# Nanobody replacements against a Marinoscillum ABM domain-containing protein

The target is an ABM domain-containing protein from Marinoscillum, and the sequence used may be a single domain of it. The modelled site centres on a helix, a neighbouring strand and the loop between them.

Target sequence: MTNQNIKEVVVYTLNEKVDPANAFAFVREILAGYHGVVSIETEQMLNDPLTYMDIIVWENAKQAQEAQQNFEKHPRASEFGHYFKETKFFAHFQPLQSN

Starting nanobody (VHH): EVQLVESGGGLVQAGGSLRLSCAASGSISSFEQMGWYRQAPGKQRVVVASITSGGSTRYSNSVKGRFTISRDNAKNTVYLQMNSLKPEDTAVYYCWLLMRNSRFYWGQGTQVTVSS

Predicted starting complex, target first:
């Protein structure tokens, strides 16, 4: 009932001089430090080679919200600016099914 | 399902070295990325190091130059060589694995204590 998986969708741009593989590995390192992350997939925007979408699955909303609230306080937060230029979209989504 | 078992932790004097191992068991055919994070009492979890399936390694600034991550694909094992250890390295160290099916897995942790 209350422990439905939550999807996090993040659309972002990378800095032009960054190797995308390094940026993706960095995000996955950060996520690995949170309990409750289940999976991540990353896709590139069709006509913008610097724009990407991450779809992250969390076990529940509480864990997803805690990760969001602690994002800027993360010990490695200063490294985000090296990889990422802009966050274009961020939201948490629940399944359409009701309890 | 994948199980991860850490070993190699213990007590060591500052300046010393330890080698942590993380053995993966269960049905592992490939991985995308493996690594370590650590957590000291009352502190946030800190990512330490990772290695991708392509062999690229990454380190946090606090351990760069002192720690080395490596892997043995035949044994499904990742290692963390920790040199020049400092008291601030004291923590429980957890290994983690991201499989190519996009799923994350974590170990139970191994304690590392560095005395001055």
């Amino acid at each position: 009932m209350t422990n439905q998986n939550i999807k996090e969708v993040v659309v972002y741009t990378l800095n032009e001089k960054v190797d995308p593989a390094n940026a993706f590995a960095f995000v996955r390192e950060i996520l690995a430090g949170y309990h409750g992350v289940v999976s991540i997939e990353t896709e590139q925007m069709l006509n913008d080679p610097l724009t990407y979408m991450d779809i992250i699955v969390w076990e529940n909303a509480k864990q997803a919200q805690e990760a969001q609230q602690n994002f800027e306080k993360h010990p490695r937060a200063s490294e985000f600016g090296h990889y990422f230029k802009e966050t274009k979209f961020f939201a948490h989504f629940q399944p359409l099914q009701s309890n | 399902e994948v199980q991860l078992v850490e070993s190699g932790g213990g007590l060591v004097q500052a300046g010393g070295s330890l080698r942590l191992s993380c053995a993966a068991s269960g049905s592992i055919s490939s991985f995308e990325q493996m690594g370590w994070y650590r957590q000291a009492p009352g502190k946030q979890r800190v990512v330490v190091a990772s290695i991708t399936s392509g062999g690229s390694t990454r380190y946090s600034n606090s351990v760069k130059g002192r720690f080395t991550i490596s892997r043995d694909n035949a044994k499904n094992t990742v290692y963390l060589q920790m040199n020049s250890l400092k008291p601030e390295d004291t923590a429980v160290y957890y290994c983690w694995l991201l499989m190519r099916n996009s799923r994350f897995y974590w170990g139970q942790g191994t304690q590392v204590t560095v005395s001055s």

Every structure and effect described here comes from computational prediction, not from measurement. Numbering is sequential along each chain rather than by an antibody scheme. Each design is made from, and compared with, the best so far, called the parent sequence.

## E32D + F104Q

Binder E32 in CDR1 forms a salt bridge with target R28, while F104 in CDR3 lies against target A32, V37, S39 and I40 and pairs backbones with V38. What happens with E32D + F104Q?

Result: The modelled interaction gets much weaker, and no reliable binding pose emerges. Losing an aromatic ring from a largely nonpolar patch is a plausible cause, though the shorter acid may contribute.

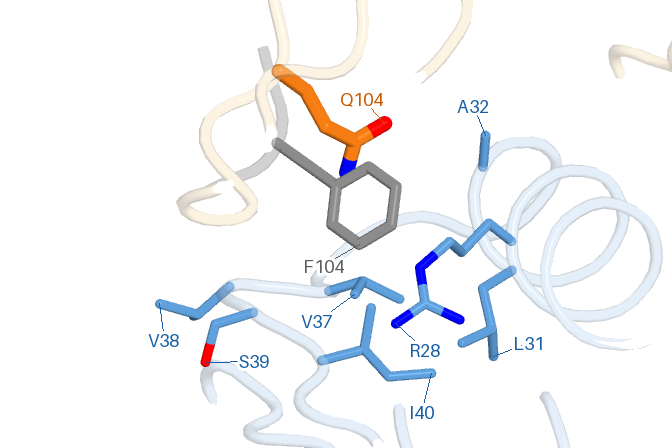
F104Q near target A32, V37 and I40, with the old side chain gray, the new one orange and target residues blue. Here and below, any dashes link polar atoms that lie close in one sampled model; only those that persist from model to model count as bonds in the text.

## T52A + R58A

In the binder's CDR2, T52 grazes target A25. Binder R58 contacts target A25 and F26, forms a salt bridge with E29 and hydrogen-bonds to Y83, close to the like-charged R76. How does T52A + R58A fare?

Result: It underperforms in silico. Binder A52 makes no lasting contact and A58 only brushes target E29, so losing the arginine's interactions is the likelier cause.

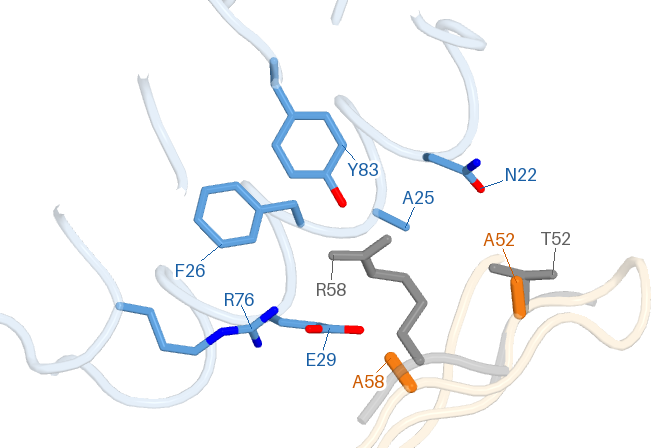
T52A and R58A beside target A25, E29 and Y83.

## Q33Y + R58K

Binder Q33 in CDR1 rests on target A25 and hydrogen-bonds to its backbone, while binder R58 engages target E29 and Y83. What does Q33Y + R58K do?

Result: The design is expected to be a much weaker binder, and its placement is uncertain. Lysine keeps the charge without arginine's hydrogen-bonding geometry, but this design alone cannot separate the replacements.

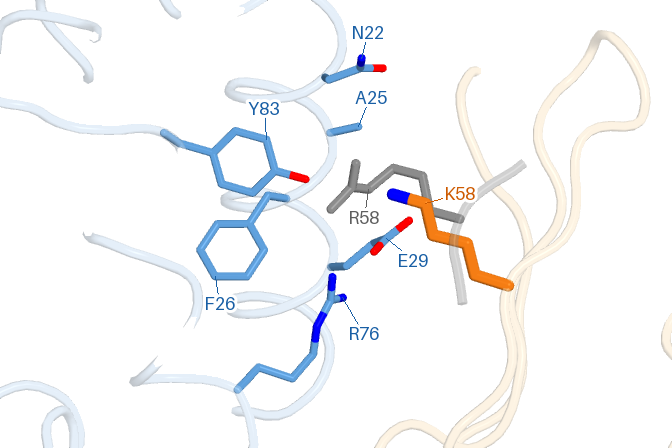
R58K with target E29, R76 and Y83.

## R103M + F104V

In CDR3, binder R103 leans on target V38, and binder F104 covers the patch between target A32 and I40. What follows from R103M + F104V?

Result: The modelled interaction gets weaker. Binder V104 keeps the backbone bond to target V38 but reaches neither A32 nor I40, and binder M103 makes only glancing contact. Valine may be too small to span helix and strand, though either replacement could matter.

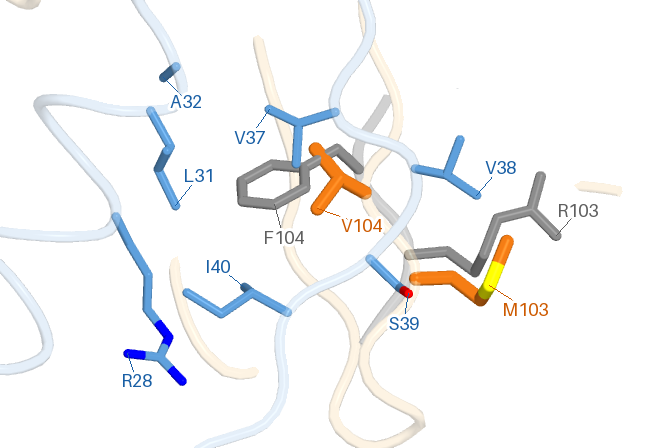
R103M and F104V near target A32, V38 and I40.

## S102Y

Binder S102 in CDR3 hydrogen-bonds to the backbone of target I40. How does S102Y compare?

Result: It underperforms by a wide margin in silico, with no dependable pose. The bulky ring probably fits poorly so near the target strand.

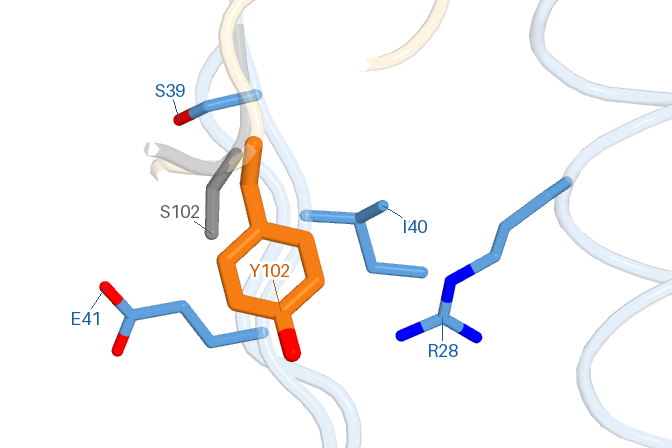
S102Y laid onto the earlier design's pose, by target S39, I40 and E41.

## Q33Y

Binder Q33 touches target A25 and bonds to its backbone. What does Q33Y do alone?

Result: The modelled interaction gets stronger, and Q33Y enters the parent sequence. Tyrosine gives up the hydrogen bond but lies against both target A25 and R28, probably covering the helix better. Binder framework residue Q44 also gains contact with target K73 and P75. This points to R58K as the liability in the earlier pair.

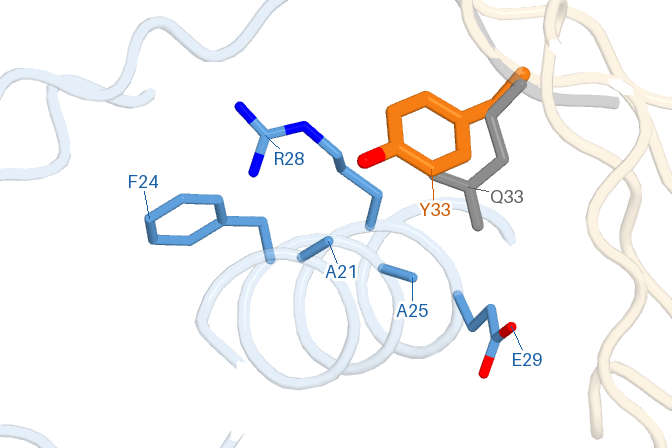
Q33Y beside target A25 and R28.

## W96S + F104I

In CDR3, binder W96 sits against target E29 and A32, and binder F104 now reaches target L31 as well as its earlier patch. What comes of W96S + F104I?

Result: A much weaker binder is expected, and the model cannot place it reliably. Removing both aromatic rings likely hollows out the core of the interface.

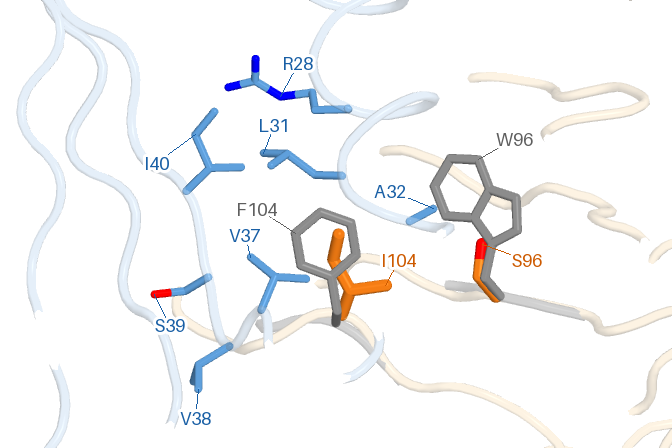
W96S and F104I laid onto the earlier design's pose, near target L31, A32 and I40.

## S50T + R103A

Binder S50 in CDR2 hydrogen-bonds to target E29, while binder R103 now only skims target V38 and S39. How does S50T + R103A perform?

Result: This design underperforms in silico. Both new residues keep the old contacts, so these do not explain the decline.

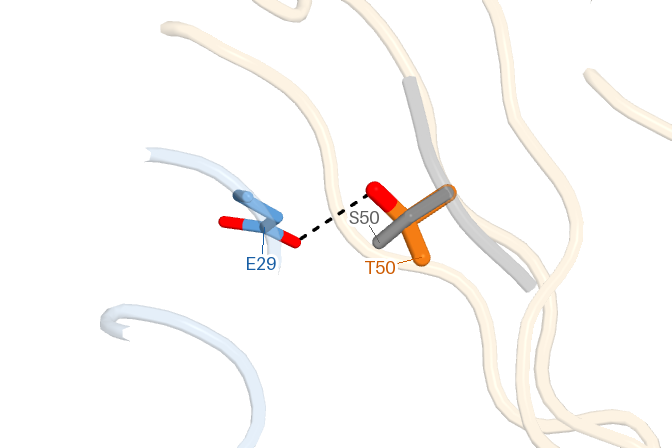
S50T next to target E29.

## R58V

Binder R58 contacts target A25, pairs with the charge of E29 and hydrogen-bonds to N22 and Y83. What is the effect of R58V?

Result: The modelled interaction gets far weaker, leaving no trustworthy pose. Valine can supply neither the salt bridge nor the hydrogen bonds, which apparently outweigh any repulsion from target R76.

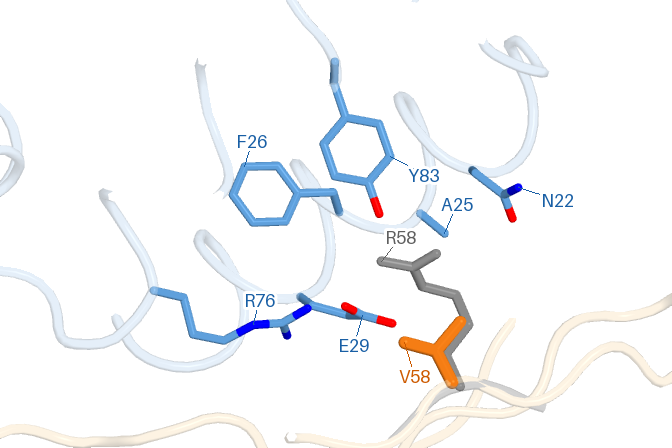
R58V laid onto the earlier design's pose, with target N22, E29 and Y83.

## Y33W + F104Q

Binder Y33 lies on target A25 and R28, and binder F104 spans the target's helix and strand. Where does Y33W + F104Q lead?

Result: The design underperforms heavily in silico, with its position unresolved. Both designs containing F104Q fare this way, suggesting that polar glutamine suits the patch poorly, although it is not tested alone.

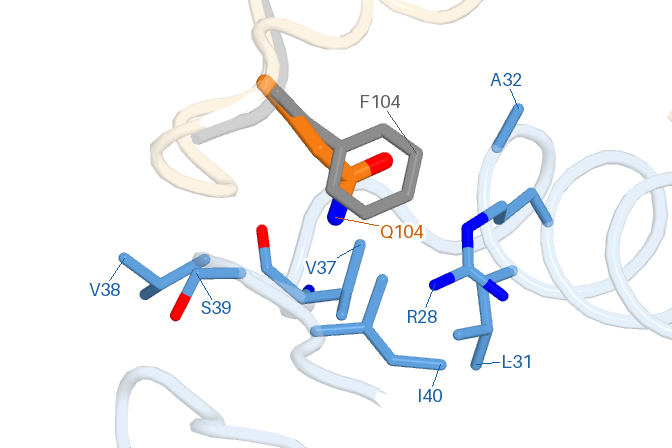
F104Q laid onto the earlier design's pose, among target L31, V37 and I40.

## L98F + S102M

In CDR3, binder L98 contacts target R28, while binder S102 now only brushes target V38, S39 and I40. What does L98F + S102M bring?

Result: It is expected to be a far weaker binder. Binder F98 adds contact with target I40, and binder M102 pairs backbones with I40 and touches target E41. However, binder Q44 and R58 lose hydrogen bonds to target K73 and N22, respectively, so the added bulk may shift the nanobody.

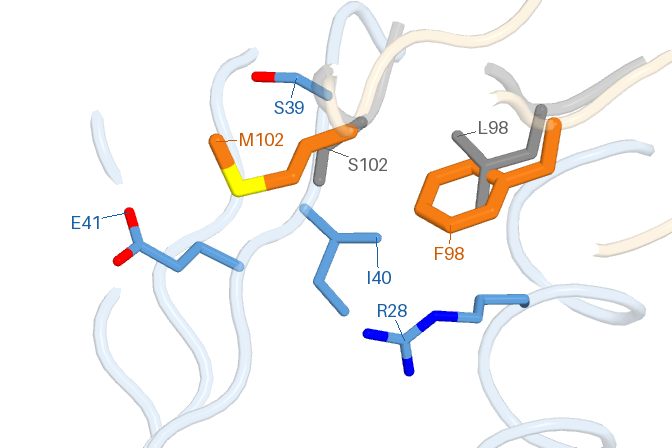
L98F and S102M near target R28, I40 and E41.

## S50Y + S102T

Binder S50 bonds to target E29, and binder S102 lightly touches the target strand. What happens with S50Y + S102T?

Result: The modelled interaction weakens sharply, and no convincing pose is found. Tyrosine may crowd target E29, or branched threonine may disturb CDR3.

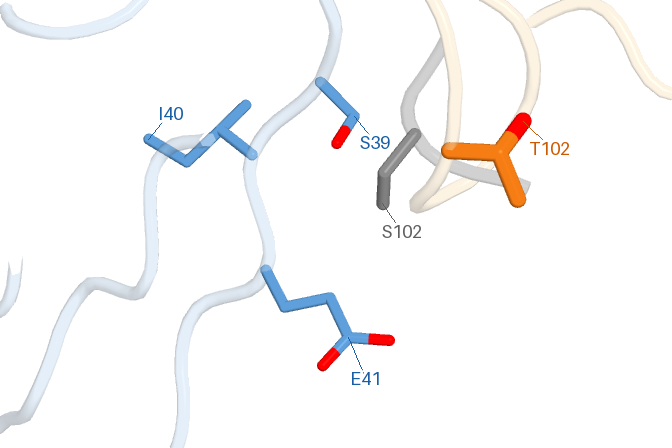
S102T alongside target S39, I40 and E41.

## Y33H + N101H

Binder Y33 rests on target A25 and R28, whereas N101 in CDR3 has no stable target contact. How does Y33H + N101H fare?

Result: It outperforms the parent sequence in silico, and both replacements carry forward. Binder H33 keeps the helix contacts, binder H101 hydrogen-bonds to target E41, and binder E32 regains its salt bridge with target R28. These polar links plausibly account for the gain.

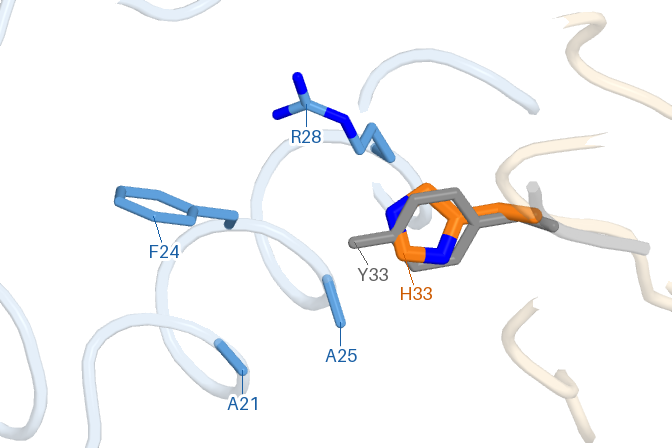
Y33H with target F24, A25 and R28.

## L98I + S102G

Binder L98 leans on target R28, and binder S102 grazes target V38, S39 and E41. What follows from L98I + S102G?

Result: A much weaker binder is expected. Binder I98 still meets target R28 and binder G102 pairs backbones with target I40, but binder framework residues Y37 and R45 lose hydrogen bonds to target H35 and G33. Engaging the strand this way may pull the framework off the target loop.

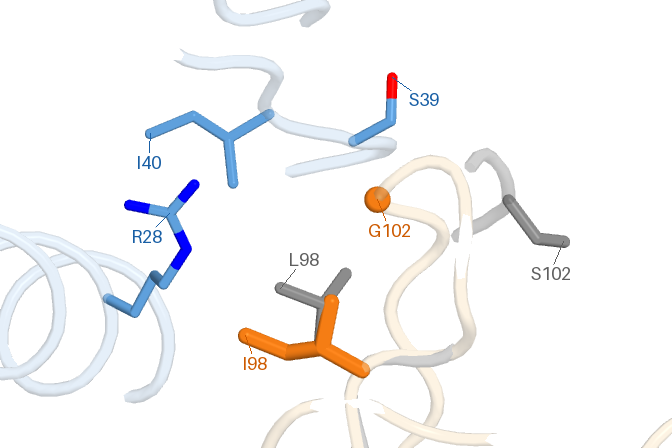
L98I and S102G near target R28 and I40, with the old binder laid onto the new pose.

## H33L + S102G

Binder H33 contacts target A25 and R28, while binder S102 skims the target strand. What does H33L + S102G do?

Result: The modelled interaction gets weaker. Binder L33 only brushes the helix, and binder G102 bonds to the backbone of target I40 while binder H101 loses its bond to target E41. A shift in CDR3 may be responsible.

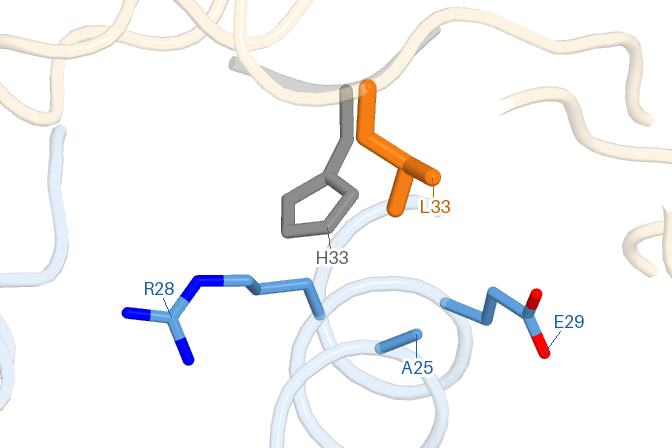
H33L beside target A25, R28 and E29.

## H101T

Binder H101 hydrogen-bonds to target E41. How does H101T compare?

Result: It underperforms greatly in silico. Threonine makes no lasting contact, binder S102 bonds to target I40, and the framework loses hydrogen bonds to target G33 and H35. Histidine's reach to target E41 seems to help hold the whole arrangement.

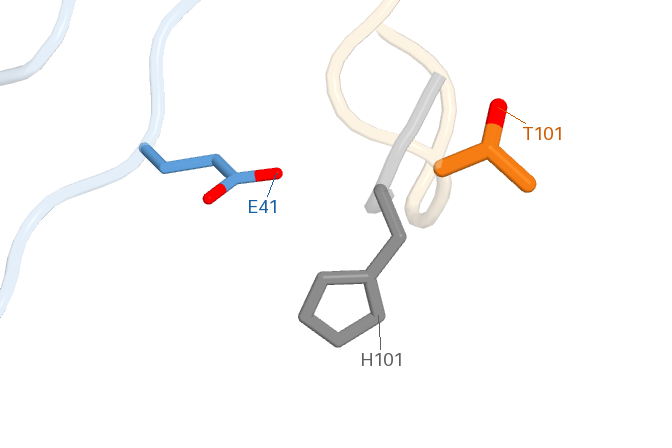
H101T with target E41.

## H33L + T52S

Binder H33 lies against target A25 and R28, and binder T52 now has no consistent target contact. What comes of H33L + T52S?

Result: The design is expected to be a stronger binder, and both replacements are kept. Binder L33 retains the helix contacts, S52 remains free of steady contact, and framework Y37 gains contact with target A32. Leucine may suit the helix's nonpolar surface, though neither replacement is isolated. The contrast with H33L + S102G casts suspicion on the glycine.

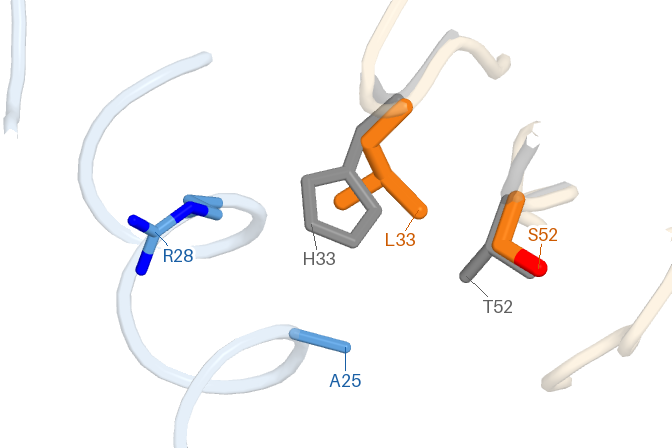
H33L and T52S with target A25 and R28.

## What the target wants

The best design overall carries Q33L + T52S + N101H relative to the start, which it far outperforms in silico, and its interface is confidently predicted.

Final sequence: EVQLVESGGGLVQAGGSLRLSCAASGSISSFELMGWYRQAPGKQRVVVASISSGGSTRYSNSVKGRFTISRDNAKNTVYLQMNSLKPEDTAVYYCWLLMRHSRFYWGQGTQVTVSS

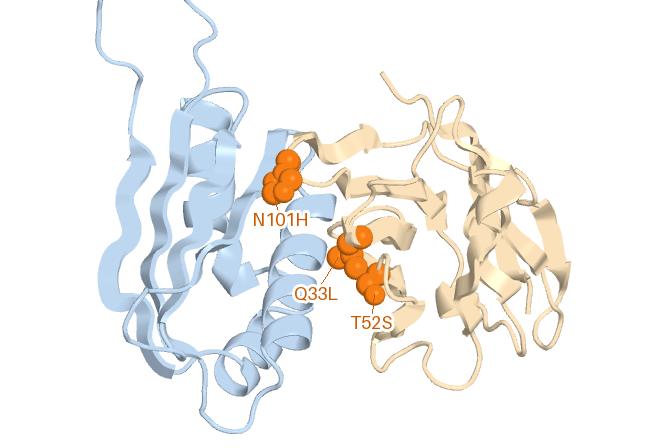
The final complex, with the target pale blue, the binder pale orange and side chains that differ from the start as orange spheres.

The predictions favor an aromatic core, with binder F104 on target L31, A32, V37 and I40, and binder W96 on target E29 and A32, though both are varied only in pairs. Polar partners flank it: arginine at binder position 58 for target E29, N22 and Y83, and histidine at binder position 101 for target E41. Binder position 33 should cover target A25 and R28, as tyrosine, histidine and leucine each do in an improved design.

They also favor keeping serine at binder positions 50 and 102, leucine at 98, and the framework's contacts with target G33 and H35. They disfavor smaller or polar side chains at binder position 104, lysine or valine at 58, and bulk at 102. Extra contact with the target strand is no sure gain, since designs that restore the backbone bond from binder position 102 to target I40 lose hydrogen bonds elsewhere and are predicted to bind more weakly.